Side-chain preferences of a minibinder against a heavy metal-responsive transcriptional regulator

The binder covered a surface formed by two short strands, the loop between them and the neighbouring helices, where an exposed tyrosine lay beside a cluster of arginines. This surface belonged to a heavy metal-responsive transcriptional regulator from unclassified Gammaproteobacteria.

Target sequence: MTMLTRGRVAAQIGCNVETIRYYEKVGIIPSPRRTPAGYRVYDEEHVERLQFILRAKELGFSAERIRELLNLSDEATRTRADVKSLTEQHIQEVSNKIRDLKKLKKRLDEISSHCDGSGKSAKTCPILISLFRGE

Starting sequence of the 91-residue helical minibinder: HLSEEEKKRLRQLIEQLEDVVDSFADKSKDKKKFSKIEKIIDELMMKKIKGEMSDEEFIKRGAALLKEAIDKGLVESPEALKQFREFEKSL

Backbone model:
């Protein structure tokens, strides 16, 4: 049975110790147990939950959504439909962000279209003037 | 051979040391520099778990590393420093 320090877990999964400390304090992972001598030790369950959290963050899940996913995983009565429903909500949130970024890109295209891209002074570029004036 | 009372005292000191490390990490002015000190303490902890270092040696070296963090100006929080002084009094 492998017993790990917080630093060894951090090295193994590729995150910093502050991330692990934060997740302990907010209760997303279980508190470590202590040996009879008083040392904090982490086990394979801690590693697995931390890896899950990091992978979900890469998919854009918020900390709140990650907690919900872990709760679903911990409850024996929860179904594949529960997980799919939560994931579909996340997909909709991502779709909304894509729409907002598309609007942002269109505005940048419009601002950019006012500059001829010439070798004239950058100080007179309509792009920079627009940013200074908030237009 | 340690008495049950001495084992209990050492356990309390180890728990206090780890709590001070967490407090210093939280309150450090330069988290990257303190992280280097914390990594050294973690390696000492691994040696203790492997049976390569006594509890007393770990506590002594851990305390010295926390004092080093103070000497380098990495921690100035009154709350964290008070916690270290309470730990230090227990030594």
């Amino acid at each position: 049975m492998t017993m790990l320090t917080r630093g060894r877990v951090a090295a193994q999964i590729g995150c910093n110790v502050e991330t692990i400390r934060y997740y302990e304090k907010v209760g997303i992972i279980p508190s470590p147990r202590r040996t009879p001598a008083g040392y904090r030790v982490y086990d394979e369950e801690h590693v697995e939950r931390l890896q899950f959290i990091l992978r979900a963050k890469e998919l854009g899940f918020s900390a709140e959504r990650i907690r919900e996913l872990l709760n679903l995983s911990d409850e024996a009565t929860r179904t594949r439909a529960d997980v799919k429903s939560l994931t579909e909500q996340h997909i909709q949130e991502v779709s909304n962000k894509i729409r907002d970024l598309k609007k942002l890109k269109k505005r940048l295209d419009e601002i950019s279209s006012h500059c001829d891209g010439s070798g004239k002074s950058a100080k007179t570029c309509p792009i920079l003037i627009s940013l200074f004036r908030g237009e | 051979h340690l008495s049950e009372e001495e084992k209990k005292r050492l356990r309390q000191l180890i728990e206090q040391l780890e709590d001070v490390v967490d407090s210093f990490a939280d309150k450090s002015k330069d988290k990257k520099k303190f992280s280097k000190i914390e990594k050294i303490i973690d390696e000492l902890m691994m040696k203790k778990i492997k049976g390569e270092m006594s509890d007393e040696e770990f506590i002594k070296r851990g305390a010295a590393l926390l004092k080093e963090a103070i000497d380098k100006g990495l921690v100035e929080s009154p709350e964290a420093l008070k916690q270290f002084r309470e730990f230090e009094k227990s030594l």

The binder's first helix ran along target residues Arg34 to Arg40, its second crossed the region around Thr5, and its third approached Tyr39. All structures and effects on binding were computed, and none was measured. Each step mutated the baseline, meaning the best design up to that point, and its mutations were kept only if predicted binding improved.

(1) R11L replaced a first-helix arginine that hydrogen-bonded to the backbone of target Thr35 and Pro36 and rested against Ala37 and Gly38. The variant was predicted to bind more weakly. It could not be placed reliably on the target, but a leucine side chain donates no hydrogen bonds, so a hold on the loop was probably lost.

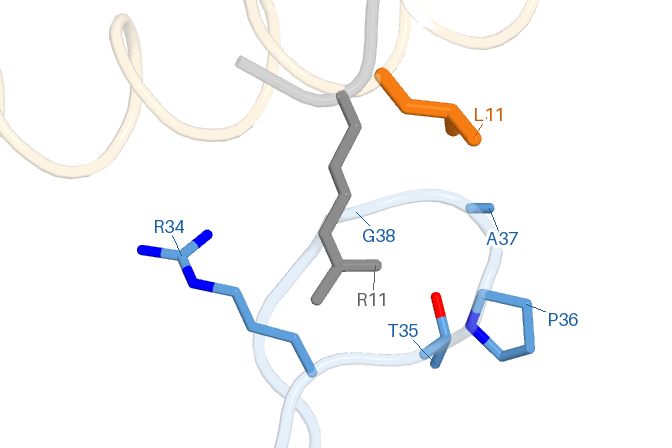
R11L beside target Arg34 to Gly38, with the old side chain gray, the new one orange and target residues blue. Here and below, any dashes link polar atoms that lie close in one sampled model; a bond that most other predictions lack is treated as absent in the text.

(2) E18Y and D42S were made together. Binder Glu18 formed a salt bridge with target Arg34 and a hydrogen bond to the Arg40 backbone, while Asp42, on the second helix, hydrogen-bonded to target Thr5 and the Gly7 backbone. Predicted binding was far weaker, and the binding mode became uncertain. The loss of either carboxylate could have been responsible.

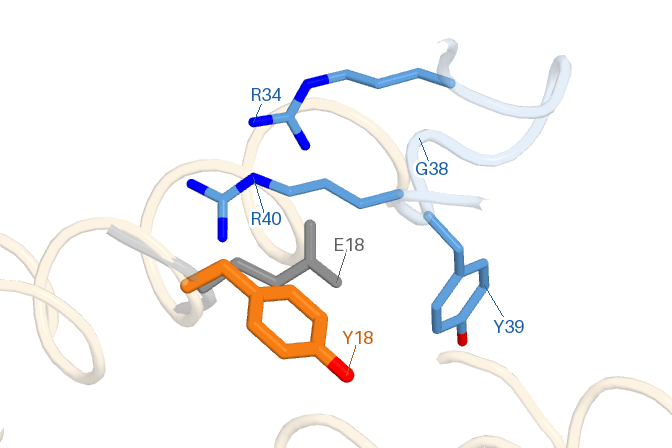
E18Y laid onto the baseline pose, near target Arg34, Tyr39 and Arg40.

(3) I14L reshaped a first-helix side chain touching target Tyr39, and D42E lengthened the acid that engaged Thr5 and Gly7. This pair was predicted to bind far more weakly, with no dependable model of the complex. Both mutations preserved chemical character, suggesting that shape or reach mattered at one position at least.

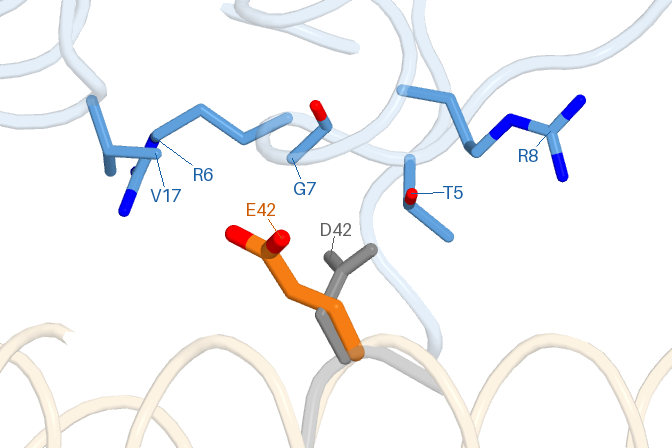
D42E laid onto the baseline pose, near target Thr5 to Arg8.

(4) E38V and D55V put valines in place of second-helix Glu38, which paired with target Arg21 while lying near the target's own Glu18, and third-helix Asp55, which hydrogen-bonded to target Tyr39. Much weaker binding was predicted, and the new contacts could not be assigned. Valine could supply neither polar interaction, although the separate costs remained unknown.

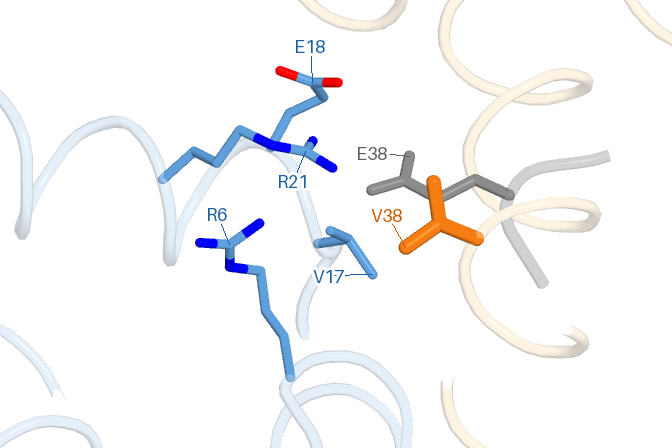
E38V with target Arg6, Val17, Glu18 and Arg21.

(5) D42Q alone altered the aspartate that bonded to target Thr5 and Gly7. The design was predicted to bind far more weakly and had no trustworthy orientation. A short carboxylate often accepts hydrogen bonds at the start of a helix, and the longer, neutral glutamine probably suited that site poorly.

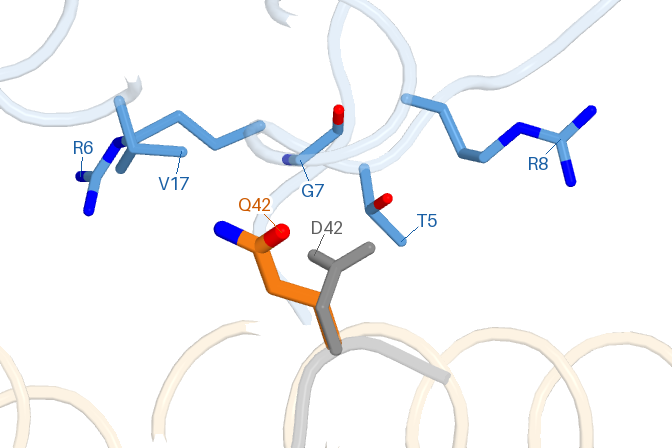
D42Q superimposed on the baseline pose, beside target Thr5 to Arg8.

(6) K48H exchanged a second-helix lysine that leaned against target Tyr39. The variant was predicted to bind more tightly and became the baseline. His48 kept the contact and added a hydrogen bond to Tyr39, which binder Glu18 now also touched. Binder Asp55 lost its bond to that tyrosine, and Asp42 lost its Gly7 bond and its packing against Thr5. A shorter, largely uncharged side chain may have sat more comfortably beside the ring.

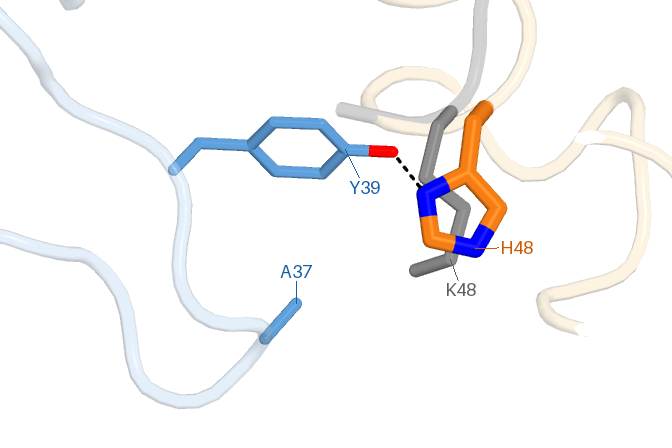
K48H with target Ala37 and Tyr39.

(7) E18L removed the glutamate that engaged target Arg34, Tyr39 and Arg40, while I49Y enlarged a second-helix neighbour of Tyr39. The prediction was for weaker binding. Leu18 touched only Tyr39, whereas Tyr49 reached target Met1 and Met3 as well as Tyr39. Binder Arg11 and Ile14 also lost packing. The added contacts apparently did not make up for these losses and the missing salt bridge.

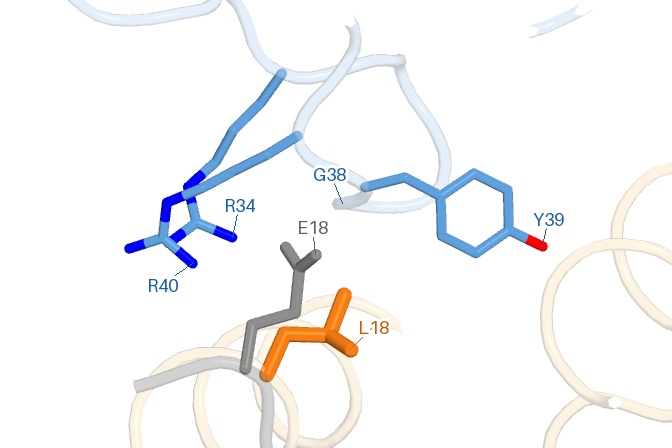
E18L with target Arg34, Gly38, Tyr39 and Arg40.

(8) D22H changed a first-helix aspartate that formed salt bridges with target Arg6, Arg21 and Arg40. It was predicted to bind far more weakly, and no reliable complex emerged. The arginine cluster most likely needed a compact negative charge, which histidine could not provide.

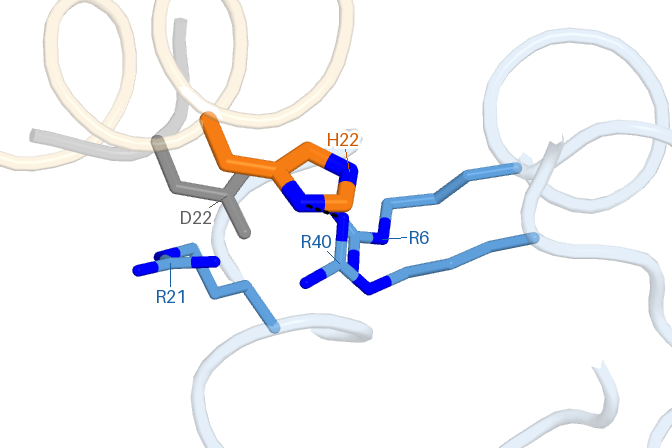
D22H among target Arg6, Arg21 and Arg40.

(9) M46R replaced a second-helix methionine lying against target Thr5 and Arg8. Predicted binding was essentially unchanged, and the baseline kept methionine. Arg46 left Thr5 but still touched Arg8 despite their like charges, while binder Glu38 no longer lay close to target Glu18. Either the position was tolerant or small effects cancelled.

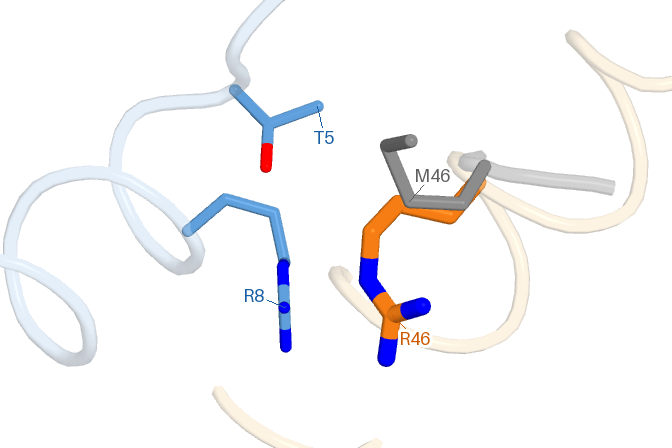
M46R with target Thr5 and Arg8.

(10) D19N neutralised a first-helix partner of target Arg34 and Arg40, and F58Y added a hydroxyl to a third-helix ring that met Tyr39. The result was far weaker predicted binding, with the binder's position unresolved. Lost charge pairing and a poorly accommodated hydroxyl were both plausible causes.

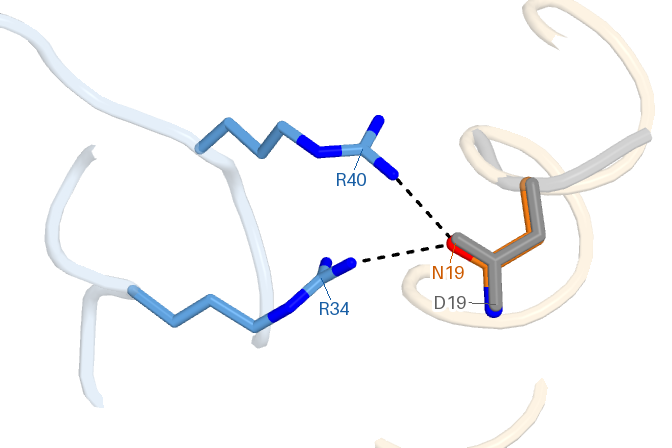
D19N with target Arg34 and Arg40.

(11) E15M altered a first-helix glutamate that rested against target Arg34 and Gly38. This design was predicted to bind more tightly, and Met15 joined His48 in the baseline. Methionine touched the same residues, so the contacts did not explain the gain. Since the glutamate had formed no salt bridge, a flexible nonpolar chain may have filled the space with a smaller cost for shedding water.

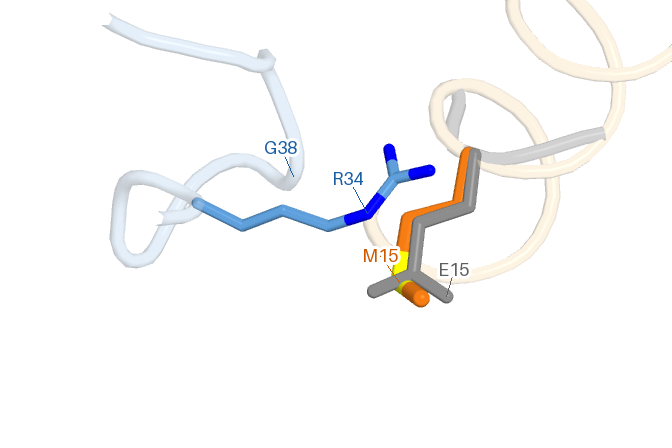
E15M with target Arg34 and Gly38.

(12) E38K reversed the charge of the binder residue paired with target Arg21. Binding was predicted to be much weaker. The complex was too uncertain to inspect, but attraction to the arginine had presumably become repulsion. A need for the acid would also fit the valine variant in step 4.

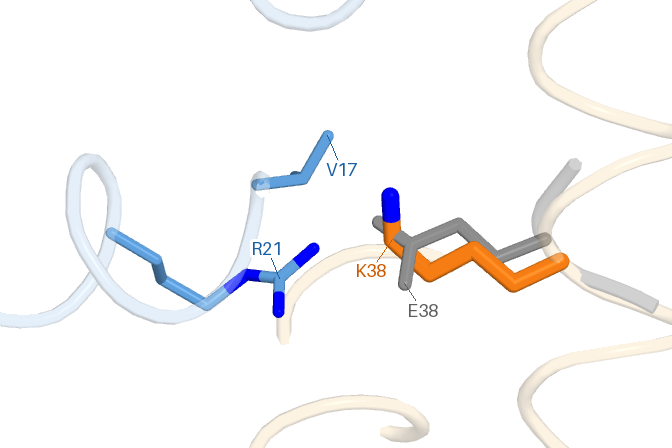
E38K laid onto the baseline pose, near target Val17 and Arg21.

(13) H48A trimmed the histidine that touched and hydrogen-bonded to target Tyr39, and P78E changed a fourth-helix residue with no persistent target contact. The pair was predicted to bind far more tightly, and both entered the baseline. Ala48 still touched Tyr39, while Glu78 stayed off the interface. Binder Asp42 regained its Thr5 packing and Gly7 bond, and Glu18 gained a salt bridge to target Arg40, although Asp19 lost its bridge to Arg34. Alanine may have let the helices seat better, or removing proline may have steadied the fold, but neither mutation was tested alone.

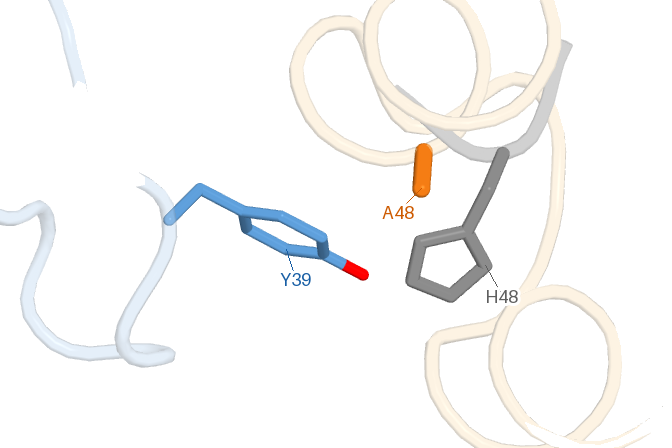
H48A beside target Tyr39.

(14) I14F and F58W enlarged binder Ile14, which now contacted target Ala37, Gly38 and Tyr39, and Phe58, which also met Tyr39. Predicted binding weakened sharply. Neither new ring held contact with the tyrosine, and the contacts just gained by binder Glu18 and Asp42 disappeared, although salt bridges formed from binder Asp19 and Asp26 to target Arg34 and Lys25, respectively. The combined bulk probably disturbed the fit around Tyr39.

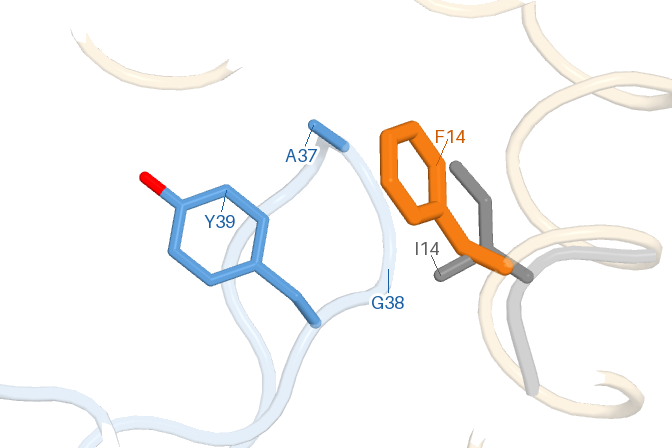
I14F with target Ala37, Gly38 and Tyr39.

(15) E18Y, this time alone, replaced the binder glutamate that bridged target Arg34 and Arg40 and bonded to the Arg40 backbone. The variant was predicted to bind far more weakly. Tyr18 lay against Tyr39 and Arg40 without those polar bonds, while binder Asp19 lost its Arg40 bridge and Asp42 its Thr5 bond. New contacts elsewhere, including binder Glu38 with target Arg6, seemingly could not replace the network around this carboxylate.

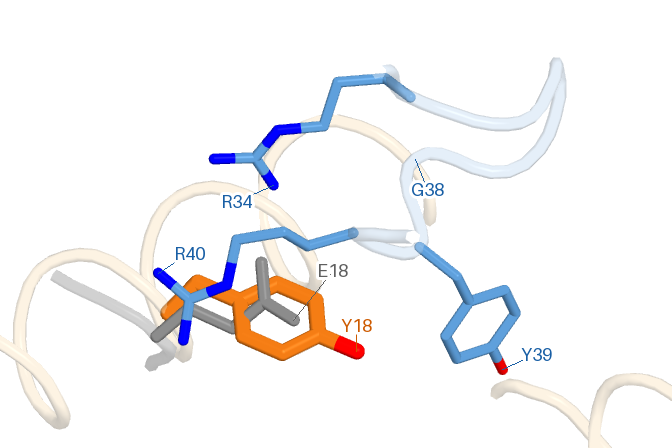
E18Y with target Arg34, Gly38, Tyr39 and Arg40.

(16) I14K put a charged side chain where isoleucine had nestled against target Ala37, Gly38 and Tyr39. Weaker binding was predicted. Lys14 still touched Tyr39 and hydrogen-bonded to the Ala37 backbone, but gave up the packing against Ala37 and Gly38. The new bond probably did not repay that loss and the partial burial of a charge.

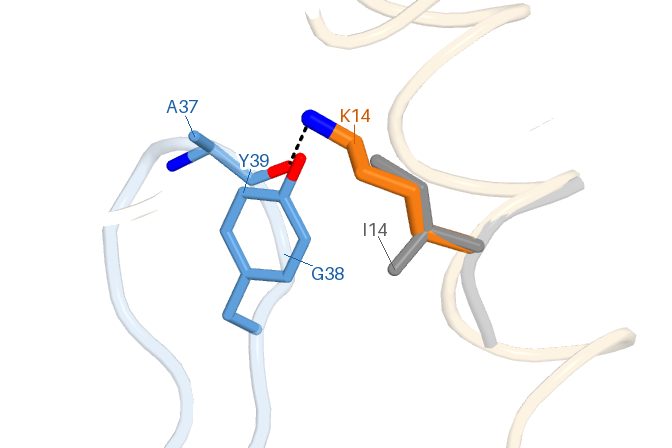
I14K with target Ala37, Gly38 and Tyr39.

(17) E18I and D42E changed the binder acids that engaged, respectively, target Arg34 and Arg40, and Thr5 and Gly7. The design was predicted to bind more weakly, and it shifted on the target. Ile18 touched only Tyr39, while Glu42 bonded to the target Leu4 backbone and paired with Arg8. Binder Asp19 and Asp22 lost their respective bridges to Arg40 and Arg21. The new arrangement may have offered partial compensation, since the decline was milder than when D42E accompanied I14L.

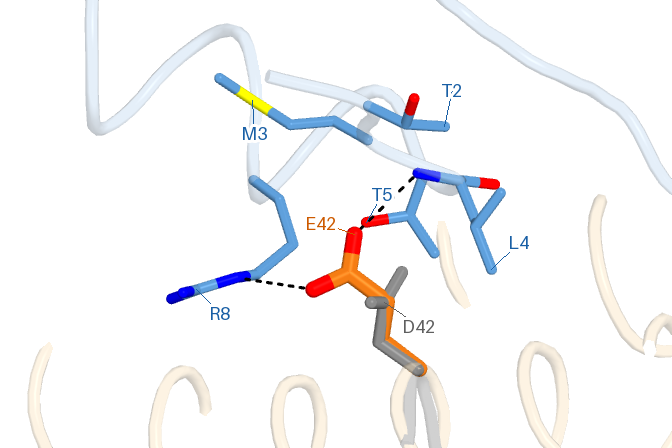
D42E with the old binder laid onto the new pose, near target Leu4, Thr5 and Arg8.

The best design overall came from step 13. It differed from the start by E15M, K48A and P78E and was predicted to bind far more tightly, in a confidently modelled complex.

Final sequence: HLSEEEKKRLRQLIMQLEDVVDSFADKSKDKKKFSKIEKIIDELMMKAIKGEMSDEEFIKRGAALLKEAIDKGLVESEEALKQFREFEKSL

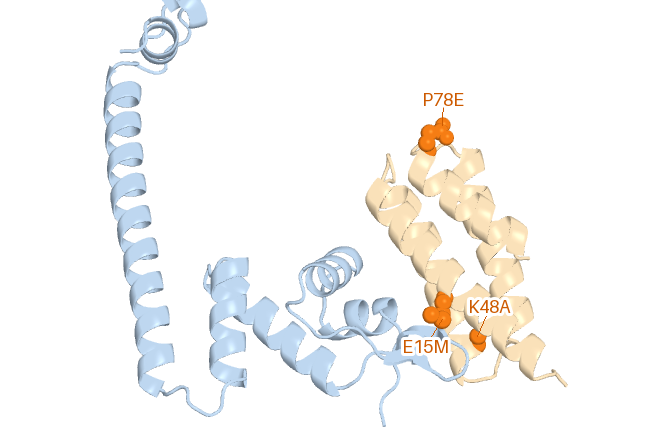
The final complex, with the target pale blue, the binder pale orange and the side chains changed by E15M, K48A and P78E as orange spheres.

Taken together, the predictions favoured acids facing the target's arginines: binder Glu18 against Arg34 and Arg40, Asp22 among Arg6, Arg21 and Arg40, and Glu38 against Arg21. They also favoured a short carboxylate at binder position 42, for target Thr5 and Gly7, and a hydrogen-bond donor such as Arg11 for the loop backbone. Single mutations supported each of these choices, whereas binder Asp19, Ile49, Asp55 and Phe58 were changed only in pairs, leaving their importance less certain.

Around target Gly38 and Tyr39, the predictions favoured nonpolar side chains that fitted without crowding, as with binder Ile14, Met15, Ala48 and Phe58, although the benefit of Ala48 could not be separated from that of Glu78. Position 46 accepted either methionine or arginine. The changes to avoid were removing or reversing the anchoring negative charges, placing lysine at position 14, and enlarging positions 14 and 58 together beside the target's tyrosine.